# An antibody against shikimate kinase, substitution by substitution

The antibody Fv covered a largely helical surface of shikimate kinase from Actinomycetes. Hydrophobic side chains lay among acidic residues, protruding loops and arginines. All structures and effects of substitutions were inferred from computer predictions, not measured.

Target sequence: MTRVLITGMSGAGKTTLLDELGRRGHRTVDTDYGGWVLADGQWDEPRMTALLARHDDIVVSGTVENQGRFYGRFHHVVLLSAPLDVLLRRVAARADNPYGRTGEQRAQIAEYHRTVEPLLRRGATLELDGRQPVAALADAVERLL

Starting design: VH: QVQLQESGPGLVKPSETLSLTCTVSGFQMRTYYIHWVRQAPGKGLEWLGVIDWEEDTPYNTPFTSRLTISVDTSKNQFSLKLSSVTAADTAVYYCARDIFGHFDHWGQGTLVTVSS VL: EIVLTQSPDFQSVTPKEKVTITCRASQSVYKHLHWYQQKPDQSPKLLIKHASTLQSGIPSRFSGSGSGTDFTLTINSLEAEDAATYYCQQGWGGTVTFGQGTKLEIK

Numbering runs sequentially along each chain, without an antibody numbering scheme.

At the start, the heavy-chain loops covered target Y71 and the helix carrying V116, L119 and R122. The light chain met target D40 and the stretch from E104 to Y112, and both chains reached target E65. Each round was compared with the reference, meaning the best design so far.

## Round 1: light-chain K49N/T53S

With light-chain K49N/T53S, predicted affinity fell sharply. Light-chain K49, a framework residue, had formed salt bridges with target D40 and E65, while light-chain T53 rested against D40. Removing a positive charge between acids was a plausible cause, but the variant could not be placed reliably, and neither substitution was tested alone.

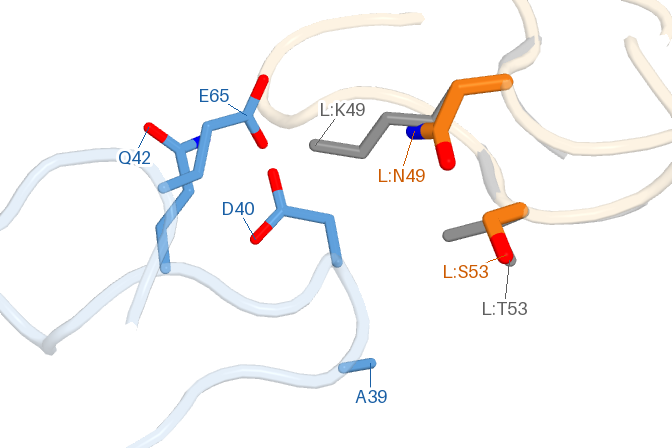
Light-chain K49N/T53S overlaid on the reference pose, with old side chains gray, new ones orange, and target A39, D40, Q42 and E65 blue. Only one of the repeated predictions is pictured each time, with dashes for its possible hydrogen bonds; the description keeps to bonds found in a majority of the models.

## Round 2: heavy-chain T31N/E54F

The modelled interface deteriorated badly with heavy-chain T31N/E54F. The threonine had lain against target Y71, and the glutamate had grazed target R122. A more polar neighbour for the tyrosine, or a bulky ring replacing an acid near the arginine, might have been responsible, though no dependable structure emerged to check this.

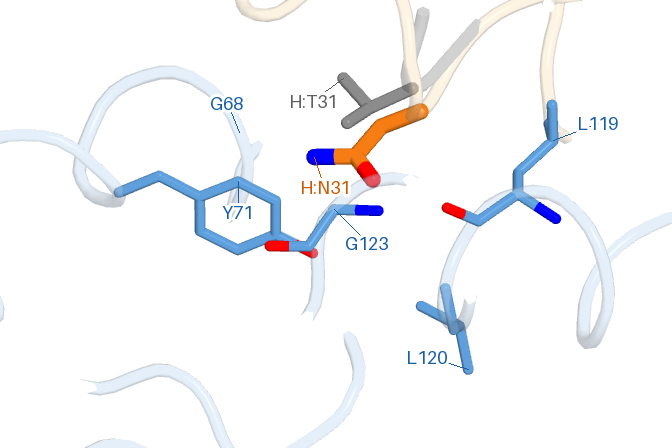
Heavy-chain T31N overlaid on the reference pose, near target G68, Y71 and L119.

## Round 3: light-chain H32N

Light-chain H32N was predicted to bind more tightly and became the reference. Histidine had packed against target Q108 and Y112, whereas asparagine hydrogen-bonded to Q108. The small amide apparently suited that polar partner well enough to outweigh losses nearby, including the bond from light-chain H50 to target Y112.

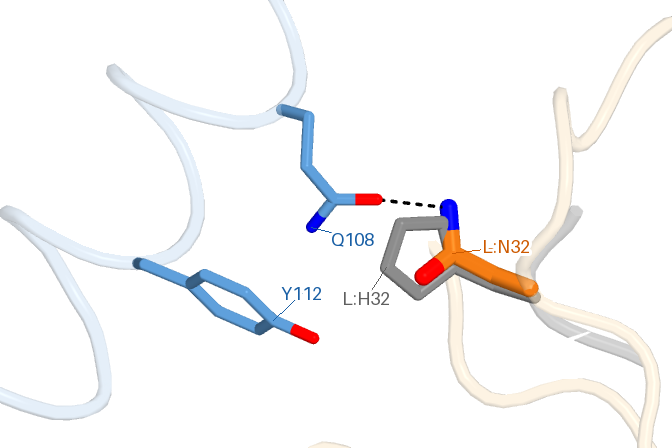
Light-chain H32N beside target Q108 and Y112.

## Round 4: heavy-chain Y32F/light-chain S56T

Computed binding went down with heavy-chain Y32F/light-chain S56T. Phenylalanine lacked the hydroxyl through which tyrosine had bonded to the backbone of target E65, while threonine kept serine's hydrogen bonds to target D40. This pointed toward the missing hydroxyl, without excluding a cost from threonine's branched shape.

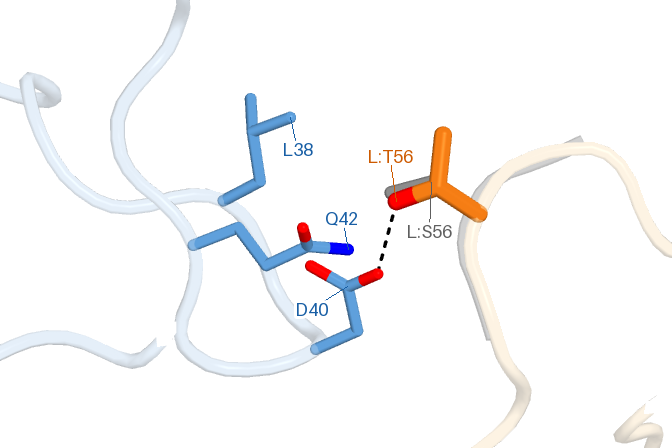
Light-chain S56T with target L38, D40 and Q42.

## Round 5: light-chain L54S

Light-chain L54S left predicted affinity essentially unchanged and was not kept. Both side chains only brushed target D40, so this CDR-L2 position probably contributed little.

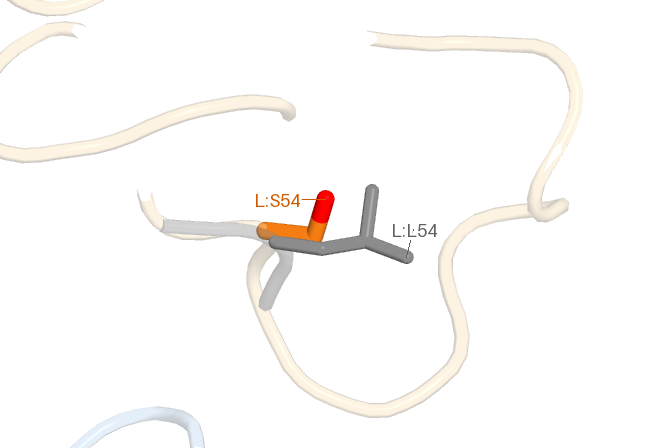
Light-chain L54S, with no target residue close enough to be drawn.

## Round 6: heavy-chain Q28H/light-chain Y30I

Computed binding held steady with heavy-chain Q28H/light-chain Y30I, and the reference stayed. Histidine preserved the contact with target Y71 and added a hydrogen bond to the backbone of target G72. Isoleucine, like tyrosine, leaned on target E104. Elsewhere, heavy-chain R30 lost its backbone bond to target R122, so gains and losses may have cancelled.

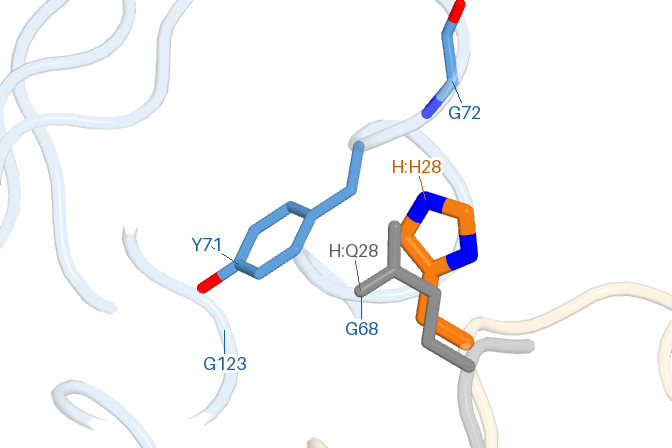
Heavy-chain Q28H near target G68, Y71 and G72.

## Round 7: heavy-chain Y33N/light-chain T53S

Heavy-chain Y33N/light-chain T53S was expected to hurt binding severely. The tyrosine had bonded to the backbone of target T115 and covered T115 and L119, a reach asparagine probably could not match. However, light-chain T53S removed a methyl group beside target D40, and neither variant carrying it yielded a trustworthy pose, so it also remained suspect.

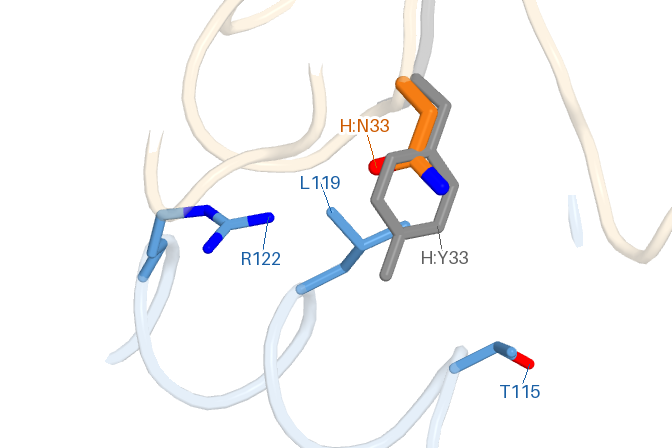
Heavy-chain Y33N overlaid on the reference pose, with target T115, L119 and R122.

## Round 8: heavy-chain Q28D/W53V

Predicted affinity rose with heavy-chain Q28D/W53V, and both substitutions joined light-chain H32N in the reference. Aspartate stayed against target Y71, and its backbone bonded to that of target G68. Tryptophan had rested on target R122, while the smaller valine also touched P118 and L119.

Heavy-chain Y32 gained a backbone bond to target R122, although heavy-chain E54 lost its salt bridge there. Reduced bulk may have let the loops settle against the helix, but the credit belonged to the pair.

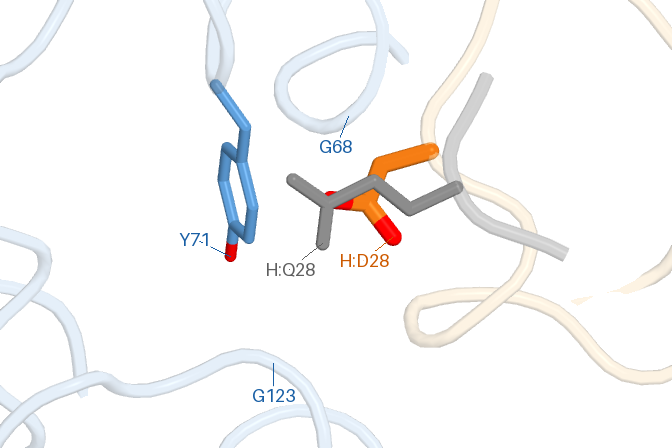
Heavy-chain Q28D with target G68, Y71 and G123.

## Round 9: heavy-chain H102Y/light-chain W92F

The heavy-chain H102Y/light-chain W92F variant was predicted to bind far more weakly. Tyrosine retained histidine's hydrogen bond and packing with target E65. Phenylalanine kept target E111 but lost tryptophan's contacts with A107 and Q108, and heavy-chain D28 came away from target G68 and Y71. These changes did not clearly explain so large a drop.

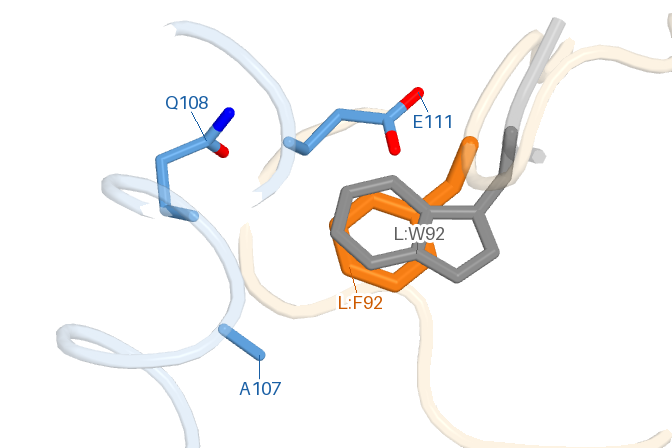
Light-chain W92F beside target A107, Q108 and E111.

## Round 10: heavy-chain H102R/light-chain Y30N

With heavy-chain H102R/light-chain Y30N, computed binding went down steeply. Despite its positive charge, arginine gave up histidine's contacts with target E65 and bonded to target Y112 instead. Asparagine bonded to the backbone of target E104 but lost tyrosine's contact with A107. Arginine may have been too long for the site, though either substitution could have contributed.

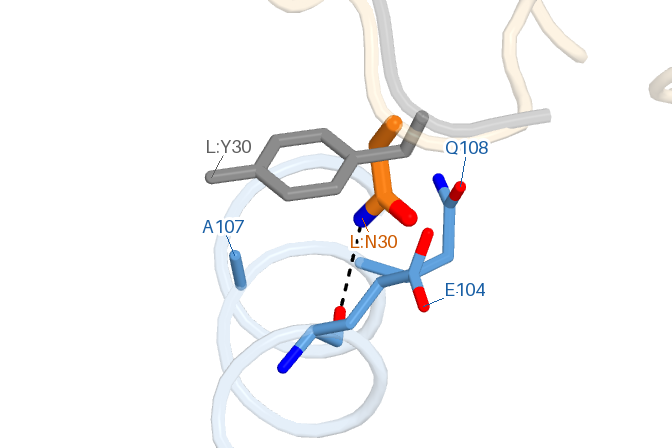
Light-chain Y30N near target E104, A107 and Q108.

## Round 11: heavy-chain R30K/I99W

Heavy-chain R30K/I99W made the modelled interface deteriorate greatly. Lysine kept the backbone bond to target R122 but lost arginine's packing against R122 and G123. Tryptophan retained isoleucine's partners, target E65, V116 and L119, and added V64, Q67 and L120. Touching more residues was no guarantee of a better fit: the large ring may have displaced CDR-H1, which lost contacts with target G68.

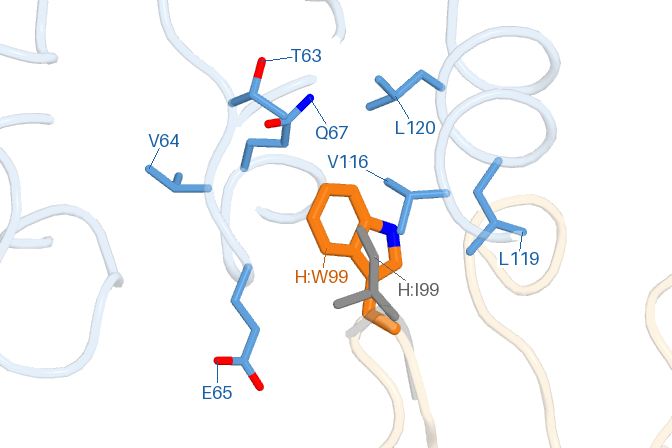
Heavy-chain I99W among target V64, E65, Q67, V116, L119 and L120.

## Round 12: light-chain S56V

Predicted affinity fell with light-chain S56V. The backbone bond to target D40 survived, but serine's side-chain hydrogen bond gave way to simple packing. A hydroxyl probably suited the carboxylate better than a methyl group did. Branching, shared with the threonine of round 4, may also have mattered.

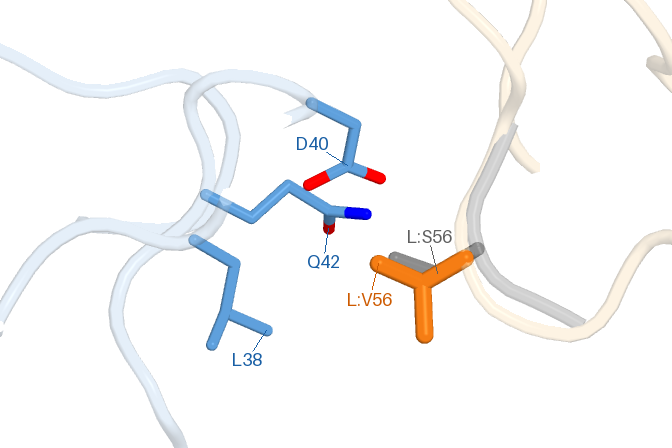
Light-chain S56V with target L38, D40 and Q42.

## Round 13: heavy-chain H102K

On its own, heavy-chain H102K was expected to hurt binding. A salt bridge to target E65 replaced histidine's hydrogen bond and packing, while CDR-H1 lost contacts with target G68 and Y71. Together with rounds 9 and 10, this suggested that histidine's compact ring mattered more here than a positive charge.

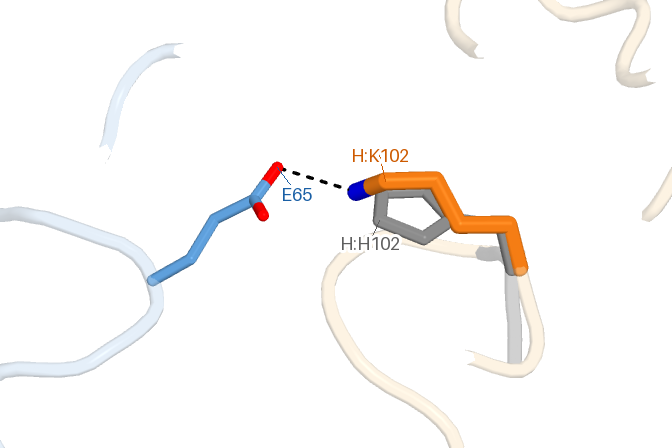
Heavy-chain H102K beside target E65.

## Round 14: heavy-chain R30W/V53Y

Much weaker binding was predicted for heavy-chain R30W/V53Y. Both rings lay against target R122, but tryptophan lost the backbone bond to it and the contact with G123, and tyrosine lost valine's contacts with target P118 and L119. This end of the helix seemed to accommodate added aromatic bulk poorly, consistent with round 8.

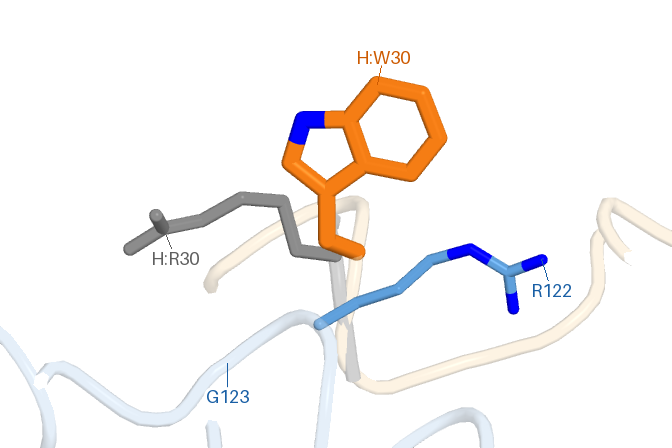
Heavy-chain R30W near target R122 and G123.

## Round 15: heavy-chain T31L/light-chain W92F

Heavy-chain T31L/light-chain W92F made little difference to computed binding and was not carried forward. Leucine took over threonine's contact with target Y71, and phenylalanine held target A107 and E111 while losing Q108. Unless leucine was compensating, heavy-chain H102Y was therefore the likelier problem in round 9. Heavy-chain D28 again lost target G68 and Y71, so that loss alone probably did not explain the earlier declines.

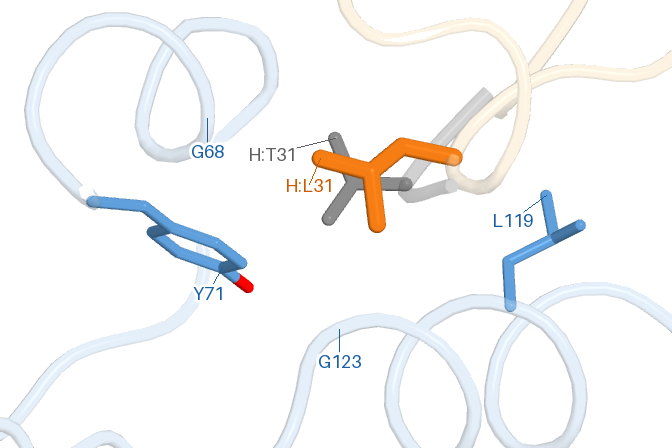
Heavy-chain T31L with target G68, Y71, L119 and G123.

## The design carrying heavy-chain Q28D/W53V and light-chain H32N

The reference from round 8 was the best design overall. Its interface was modelled with confidence, and its predicted binding was far stronger than that of the start.

Final design: VH: QVQLQESGPGLVKPSETLSLTCTVSGFDMRTYYIHWVRQAPGKGLEWLGVIDVEEDTPYNTPFTSRLTISVDTSKNQFSLKLSSVTAADTAVYYCARDIFGHFDHWGQGTLVTVSS VL: EIVLTQSPDFQSVTPKEKVTITCRASQSVYKNLHWYQQKPDQSPKLLIKHASTLQSGIPSRFSGSGSGTDFTLTINSLEAEDAATYYCQQGWGGTVTFGQGTKLEIK

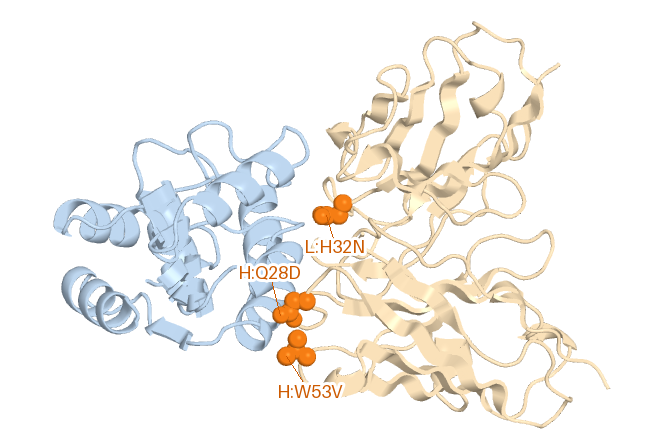
The whole complex, with the target pale blue, the binder pale orange, and heavy-chain Q28D/W53V and light-chain H32N as orange spheres.

## What this target wants from a binder

At the centre, the predictions favored hydrophobic cover for target Y112, T115, V116 and L119, supplied by heavy-chain Y33, I99 and F100. The acidic loops were best met by well-fitted polar groups: heavy-chain H102 and the Y32 hydroxyl at target E65, the small light-chain S56 at target D40, and the positive light-chain K49 between those acids.

Along the helix, they favored a small amide at light-chain 32, facing target Q108, with an aromatic residue at light-chain 92 over target A107 and E111. Near target R122, they preferred a compact valine at heavy-chain 53, tested together with aspartate at heavy-chain 28, and the retained heavy-chain R30. Light-chain 54 appeared tolerant.

The predictions argued against lysine at heavy-chain 102 and valine at light-chain 56. Less directly, because the evidence came from paired substitutions, they discouraged large rings at heavy-chain 30, 53, 99 and 102, and the removal of light-chain K49 or heavy-chain Y33. Overall, they favored side chains sized to their sites over added bulk or charge.